# Side-chain swaps in a minibinder against a MoaD/ThiS family protein

The starting design is an 80-residue minibinder that presents its strands and loops to a MoaD/ThiS family protein from Cetobacterium. All structures and binding effects described here come from computation, and none is an experimental result.

Target sequence: LQSSWMGKCLPYKRNSTKTRIRRFMLEIRFFATLRNNRGNIVKIPFYQDITGVQLLKIFNISQDQVSIFLVNGFHRSLDTKLCNDDVISIFPPVGGG

Starting design: MKFEIDGFTVELDPLLAEISAPDEDTYVDIVFLREDGVVYLVKVQRGEKTTPSDYKILLKKISKEEAIRIGVKLLKELLQ

The predicted pose of the binder on its target:
């Protein structure tokens, strides 16, 4: 079957020089008030079928605290399945605005 | 990549520019979209937790250089 799909997930790259096993990871970037008591950037294990909804549960963030959800610089829904090595950026609603 | 503009430190990657004042407590985040445009989010922190009033979202289609210049200007205005 020939496909013109966009290539959703890249395969895990084999490391060539390191002794430790590279784990499947996601990088989560928190912005604005979401950084309070969480830090700016956190890495967690990737697992199959993980979505933004599940990420929010891991970090104890309710969905109404998220106004912008970016995956690798693209707007995505919280139901979007994530890929290994994705960079996720999460923003709360704008205060006072 | 890291450099300075007018004494502010700029840290840059493909998705983010973070501009820090010398006081280490005041900074601006500029987020770059891979879609048509730059998501321009301004966050300022003063040694404590960020409050909602320190947070702005400006959606503009501008270059990374222009966005960084705006961020530096915002920091200068805040620190006057």
């Amino acid at each position: 079957l020939q496909s013109s799909w966009m290539g959703k997930c890249l395969p895990y790259k084999r490391n060539s020089t390191k002794t430790r096993i590279r784990r499947f990871m996601l990088e989560i970037r928190f912005f604005a008030t979401l950084r309070n008591n969480r830090g700016n950037i956190v890495k967690i294990p990737f697992y199959q079928d993980i979505t933004g909804v599940q990420l929010l549960k891991i970090f104890n963030i309710s969905q109404d605290q998220v106004s912008i959800f970016l995956v690798n610089g693209f707007h995505r829904s919280l139901d979007t399945k994530l890929c290994n090595d994705d960079v996720i950026s999460i923003f709360p609603p704008v205060g006072g605005g | 990549m890291k450099f300075e503009i007018d004494g502010f430190t700029v840290e840059l990657d493909p998705l983010l520019a973070e501009i820090s004042a010398p006081d280490e407590d005041t900074y601006v985040d500029i987020v770059f979209l891979r879609e048509d445009g730059v998501v321009y989010l301004v966050k300022v922190q003063r040694g404590e937790k960020t409050t909602p009033s320190d947070y702005k979202i400006l959606l503009k289609k501008i270059s990374k250089e222009e966005a960084i210049r705006i961020g530096v200007k915002l920091l200068k205005e805040l620190l006057q």

The binder's Leu16, Val31 and Leu41 cover the target's Phe31 and Phe91, while its Tyr55 and Ile57 rest against the target's Val94. Salt bridges join binder Asp13 to target Arg29, and binder Glu18 and Asp29 to target Arg35. A binder loop running from Leu33 to Glu35 lies along the target's Gly73, Phe74 and His75. Each mutant is made from, and compared with, the best design so far, called the incumbent.

## 1. R34Y

The binder's loop residue Arg34 packs against target Phe74 and shares a backbone hydrogen bond with target Gly73. With tyrosine here, the mutant is expected to be a much weaker binder. It has no reliable docked position. Although two aromatic rings can pair well, this loop may be unable to accommodate a rigid ring while keeping its backbone bond.

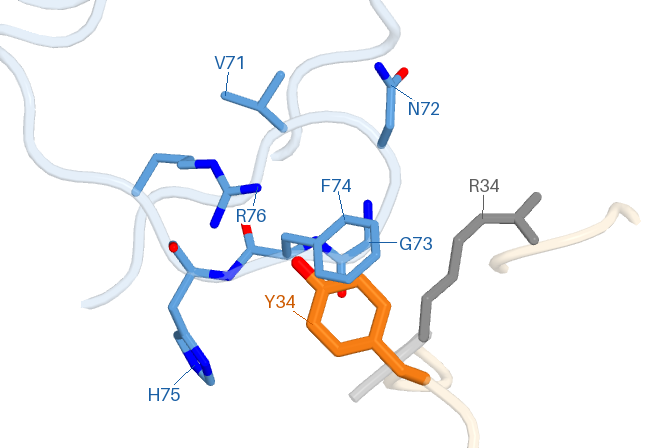
R34Y overlaid on the earlier pose near target Gly73, Phe74 and His75, with the old side chain gray, the new one orange and target residues blue. Throughout, dashed lines are the polar contacts of just the one model drawn; the text follows the consensus of the predictions, so the two can differ.

## 2. D13E/E35T

Binder Asp13, on a strand, forms a salt bridge with target Arg29. Binder Glu35 leans on target Phe74 and hydrogen-bonds to His75, including its backbone. Together the swaps are predicted to weaken binding greatly, and the complex becomes uncertain. Glutamate keeps the charge but extends it, whereas threonine loses both charge and reach. Either could be responsible.

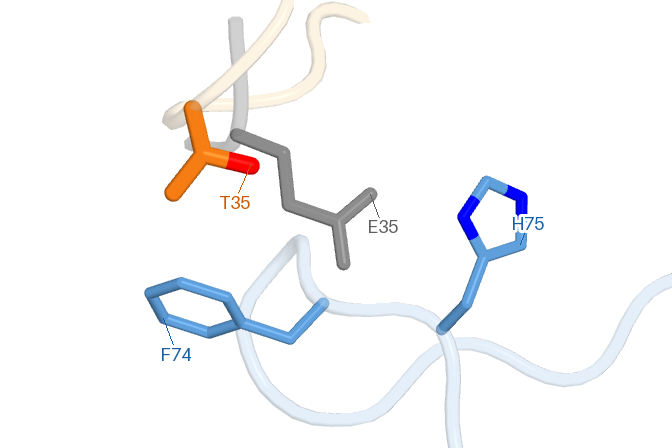
E35T overlaid on the earlier pose beside target Phe74 and His75.

## 3. K49R

Lys49, in a binder loop, only grazes the target's Asn36 and Asn37. The arginine mutant is far less likely to bind, by the model, which finds no convincing placement for it. Such marginal contacts do not explain so large an effect from a swap that preserves charge.

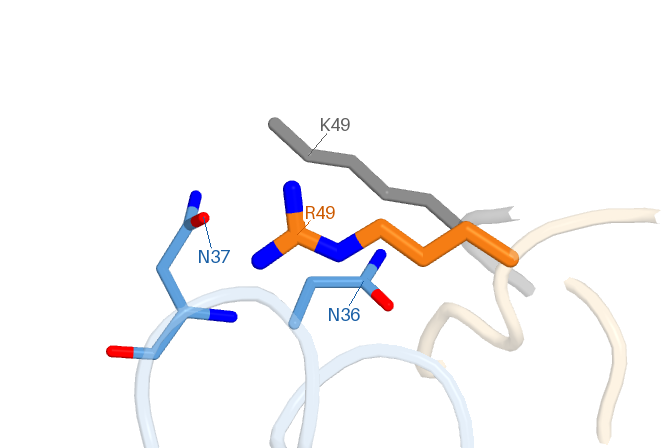
K49R overlaid on the earlier pose near target Asn36 and Asn37.

## 4. R34N/E48K

Binder Arg34 again gives up its place beside target Gly73 and Phe74, while Glu48, a loop residue with no lasting target contact, reverses its charge. This mutant is expected to be a stronger binder and becomes the incumbent, carrying both swaps forward.

Asn34 keeps the backbone bond to Gly73 and the packing on Phe74, and adds a hydrogen bond to the backbone of target Asn72. A short amide plausibly suits this spot better than a long arginine or bulky tyrosine. Lys48 stays clear of the target, but its contribution cannot be separated from that of Asn34.

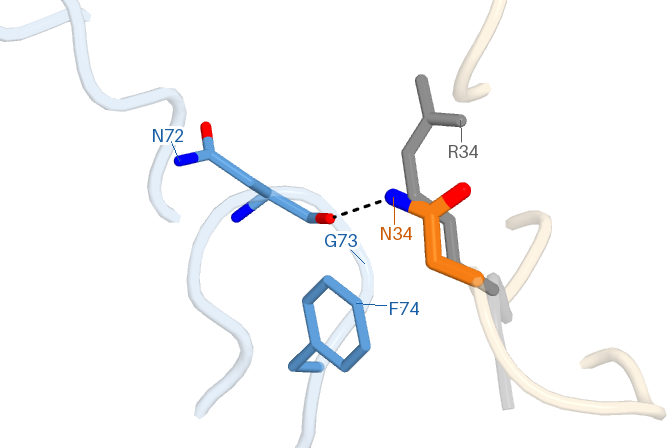
R34N beside target Asn72, Gly73 and Phe74.

## 5. L15Y/V31I

The binder's loop residue Leu15 sits against target Asn72 and Val87, and its strand residue Val31 against target Phe31 and Phe91. Enlarging both is predicted to weaken binding sharply. No dependable pose remains. These nonpolar contacts may depend on a close match of shape, though the pair does not reveal which swap matters.

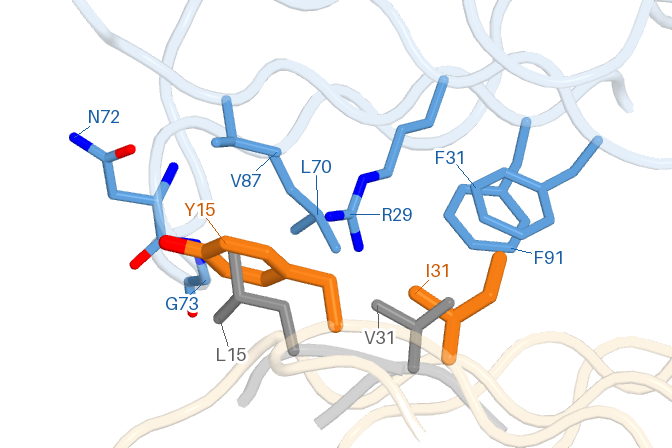
L15Y/V31I overlaid on the earlier pose near target Phe31, Asn72, Val87 and Phe91.

## 6. Y27D/E35T

In the incumbent, binder Tyr27 hydrogen-bonds from its strand to target Arg35, and binder Glu35 to target His75. By the model, the double mutant is much less likely to bind, and its position on the target is unresolved. Both replacements are shorter and may fall short of their partners. Threonine at 35 has now accompanied two losses without being tested alone.

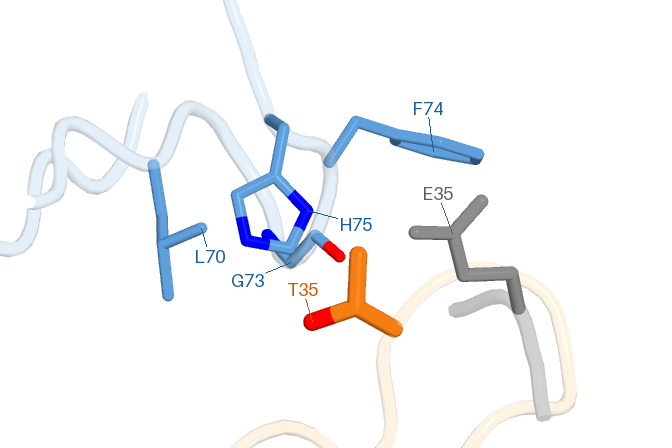
E35T overlaid on the earlier pose near target Phe74 and His75.

## 7. I30V

Ile30 lies on a binder strand between two interface residues but has no steady contact with the target. Removing one carbon gives what is expected to be a far weaker binder, with no well-defined complex. The interface contacts offer no explanation, although the isoleucine may support the binder's own fold.

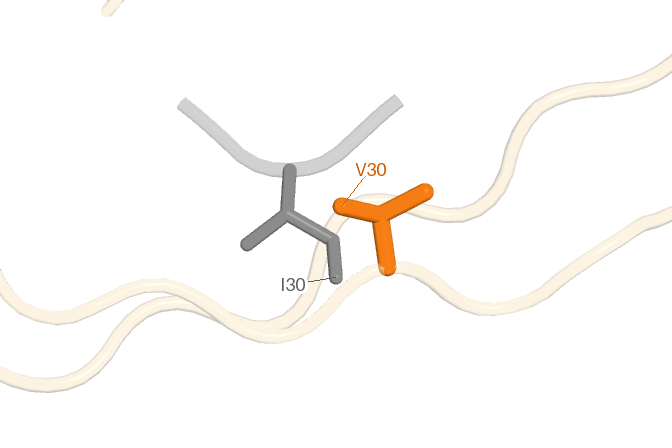
I30V overlaid on the earlier pose, with no target residue near enough to draw.

## 8. D13Y/K49E

Binder Asp13 pairs with target Arg29, while binder Lys49 just brushes target Asn36. The two swaps are predicted to weaken binding severely, leaving the docking in doubt. Tyrosine cannot form the salt bridge, which is one possible cause. However, position 49 has already proved sensitive on its own.

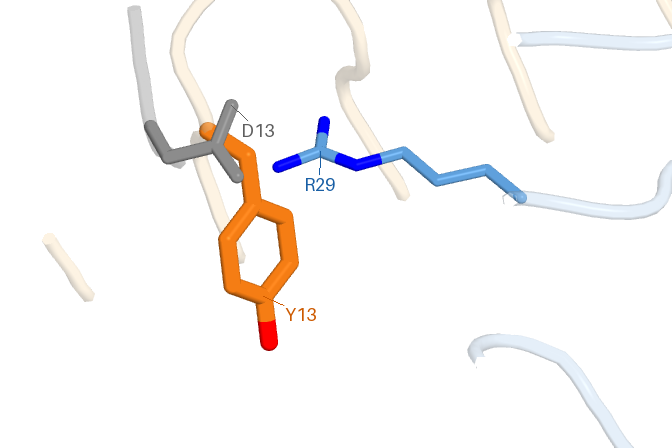
D13Y overlaid on the earlier pose beside target Arg29.

## 9. L16F/P52Y

Leu16, on a binder strand, packs against target Phe31. Pro52, in a binder loop, meets target Thr33, Gly95 and Gly96. With aromatic rings at both positions, the mutant is far less likely to bind, by the model. Its placement cannot be trusted. The rings may crowd the interface, and removing proline could also loosen the loop.

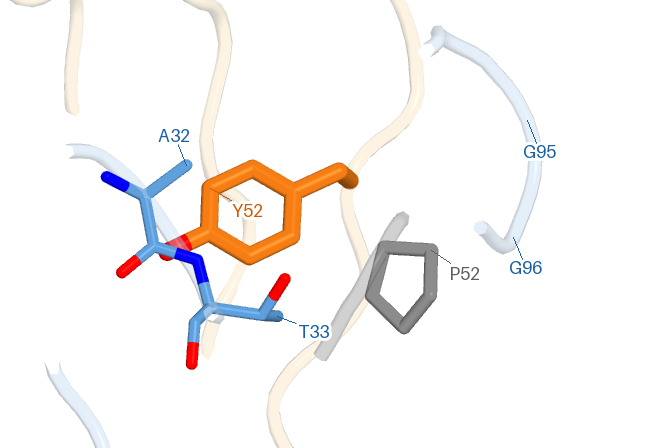
P52Y with target Ala32, Thr33, Gly95 and Gly96.

## 10. L41Y

The binder's strand residue Leu41 rests on target Ala32 in the incumbent. This single swap is predicted to weaken binding greatly, and no credible pose emerges. A longer ring ending in a hydroxyl probably fits poorly where leucine meets a small nonpolar side chain.

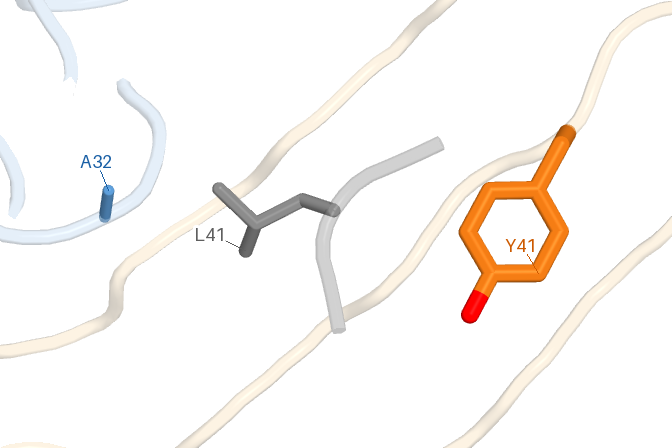
L41Y overlaid on the earlier pose beside target Ala32.

## 11. Y27E

Glutamate replaces binder Tyr27, the hydrogen-bond partner of target Arg35. A much weaker binder is expected, and the model cannot settle on a complex. An acid might seem a natural match for arginine, but binder Glu18 and Asp29 already serve this one. A third negative charge may repel its neighbors or lack the tyrosine's reach, which would also fit the earlier mutant containing Y27D.

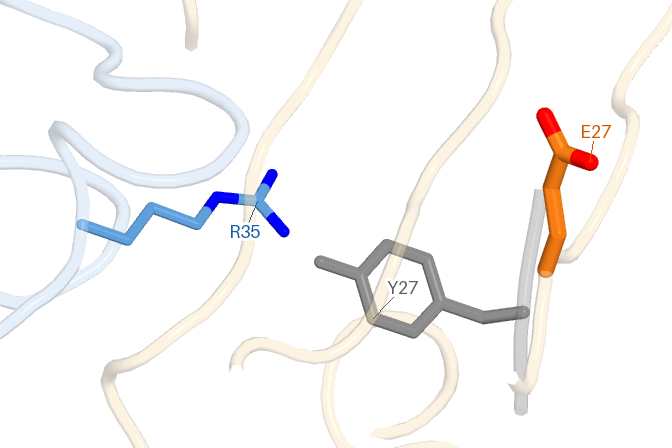
Y27E overlaid on the earlier pose beside target Arg35.

## 12. L16E

Binder Leu16, which covers part of target Phe31, becomes glutamate. The model rates this mutant far less likely to bind and gives it no secure position. The probable cost is exchanging nonpolar packing for a charge that prefers water, for which the nearby target Arg29 apparently does not compensate.

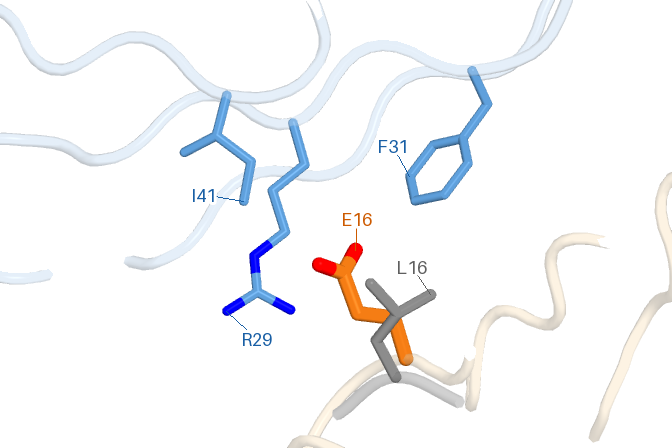
L16E overlaid on the earlier pose near target Arg29, Phe31 and Ile41.

## 13. L33Y/I57E

The binder's loop residue Leu33 touches target Leu70 and His75, and its strand residue Ile57 touches target Phe91 and Val94. The result is expected to be a much weaker binder, without a reliable pose. Placing glutamate against two hydrophobic side chains is a plausible cause, but crowding by Tyr33 cannot be excluded.

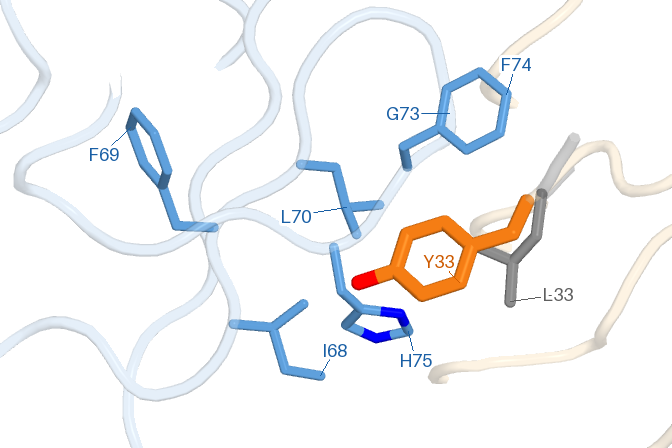
L33Y overlaid on the earlier pose near target Leu70, Phe74 and His75.

## 14. L15N/V31A

Binder Leu15, against target Asn72 and Val87, turns polar, while binder Val31, against target Phe31 and Phe91, shrinks. This combination is predicted to weaken binding drastically, and the arrangement of the chains is uncertain. Lost nonpolar surface may be to blame. Since enlarging the same pair also fares badly, at least one position seems to need a closely matched side chain.

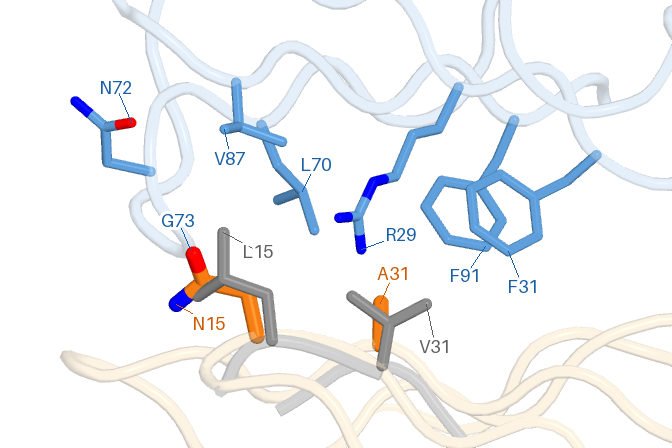
L15N/V31A with target Phe31, Asn72, Val87 and Phe91.

## 15. L16F/P52F

Phenylalanine replaces both binder Leu16, on target Phe31, and binder Pro52, near target Thr33, Gly95 and Gly96. This mutant is much less likely to bind, by the model, and has no convincing pose. Omitting the tyrosine hydroxyl at 52 brings no rescue. The trouble could be ring bulk there, loss of proline, or the L16F swap shared with mutant 9.

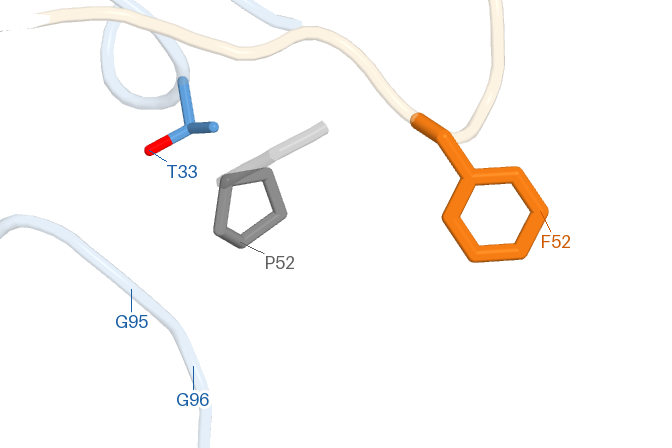
P52F overlaid on the earlier pose near target Thr33, Gly95 and Gly96.

## 16. V38F

Val38 sits on a binder strand and makes no persistent contact with the target. Phenylalanine here is predicted to strengthen binding, so the mutant becomes the incumbent, with Asn34 and Lys48 retained.

Phe38 also stays off the target, and binder Pro52 loses its packing against target Thr33. These contacts do not account for the gain. The ring may act indirectly, through packing within the binder.

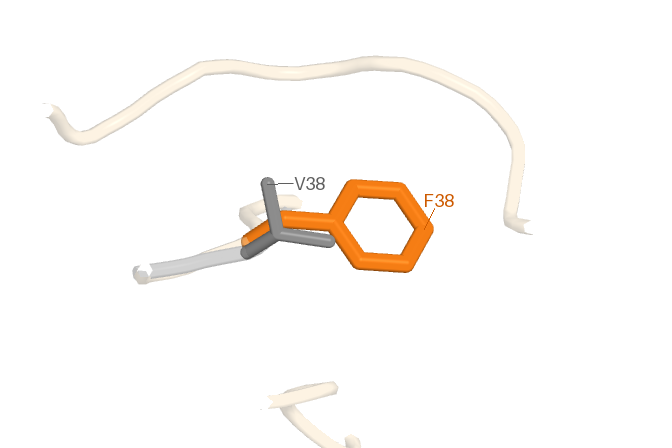
V38F, with no target residue near enough to draw.

## 17. V31A/N34T

Binder Val31 packs on target Phe31 and Phe91. Binder Asn34 hydrogen-bonds to the backbones of target Asn72 and Gly73 and lies against Phe74. The mutant is expected to be a far weaker binder, and no firm pose is found. Branched threonine may fail to reproduce the amide's geometry, but V31A, present in an earlier loss too, could be enough by itself.

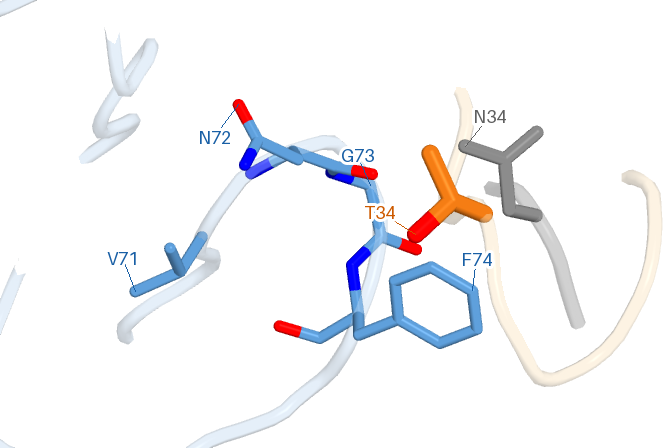
N34T overlaid on the earlier pose near target Asn72, Gly73 and Phe74.

## 18. E35D

Binder Glu35 packs against target Phe74 and hydrogen-bonds to His75. Shortening it by one carbon is predicted to weaken binding greatly. Yet Asp35 keeps both interactions and adds a hydrogen bond to the His75 backbone, so the contacts do not explain the loss. A shorter side chain may strain the loop in reaching its partner, an inference consistent with both E35T mutants.

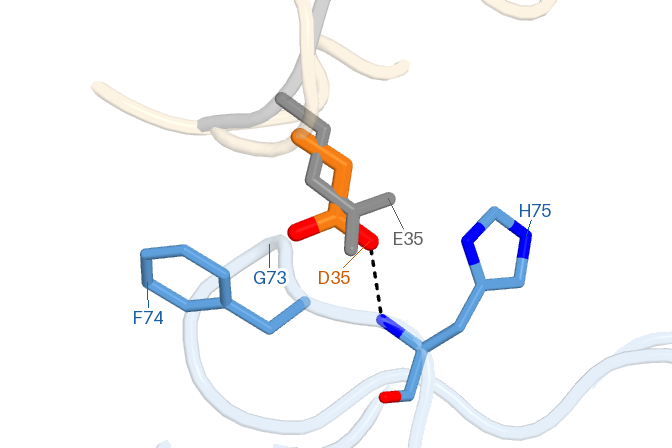
E35D beside target Gly73, Phe74 and His75.

## The final design and what the target wants

The best design is mutant 16, which carries R34N/V38F/E48K. It is expected to be a much stronger binder than the starting design, and its modelled interface is well defined.

Final design: MKFEIDGFTVELDPLLAEISAPDEDTYVDIVFLNEDGFVYLVKVQRGKKTTPSDYKILLKKISKEEAIRIGVKLLKELLQ

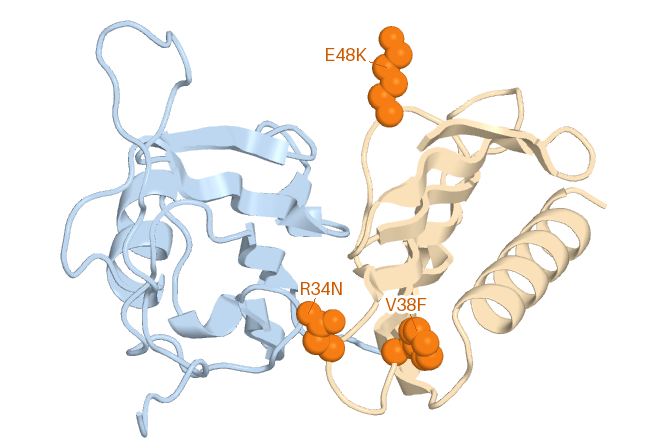
The final complex, with the target pale blue, the binder pale orange and the side chains that differ from the start as orange spheres.

The predictions favor aliphatic side chains of the original size over the target's hydrophobic surface. Binder Leu16 and Val31 cover target Phe31, Val31 and Ile57 cover Phe91, Leu15 meets Val87, and Leu33 meets Leu70. Added bulk or charge is disfavored at these positions and a larger ring at binder Leu41, though only L16E and L41Y show this in isolation.

The favored polar arrangement pairs binder Asp13 with target Arg29 and surrounds target Arg35 with Glu18, Asp29 and a neutral Tyr27, rather than a third acid. Along the target loop from Asn72 to His75, the best combination tried is a short amide at binder position 34 and a full-length glutamate at 35. Tyrosine at 34 and aspartate at 35 are each disfavored alone. Binder Thr50 and Tyr55 complete the interface, packing on target Ala32 and Thr33 and hydrogen-bonding to Asn36 and Pro93 respectively, though neither is tested by a swap.

Where the binder makes little or no contact, the predictions favor Phe38 and the retention of Ile30 and Lys49, while Lys48 is supported only alongside Asn34. Against this target, even a conservative swap can carry a large predicted cost, and an extra hydrogen bond does not guarantee a gain.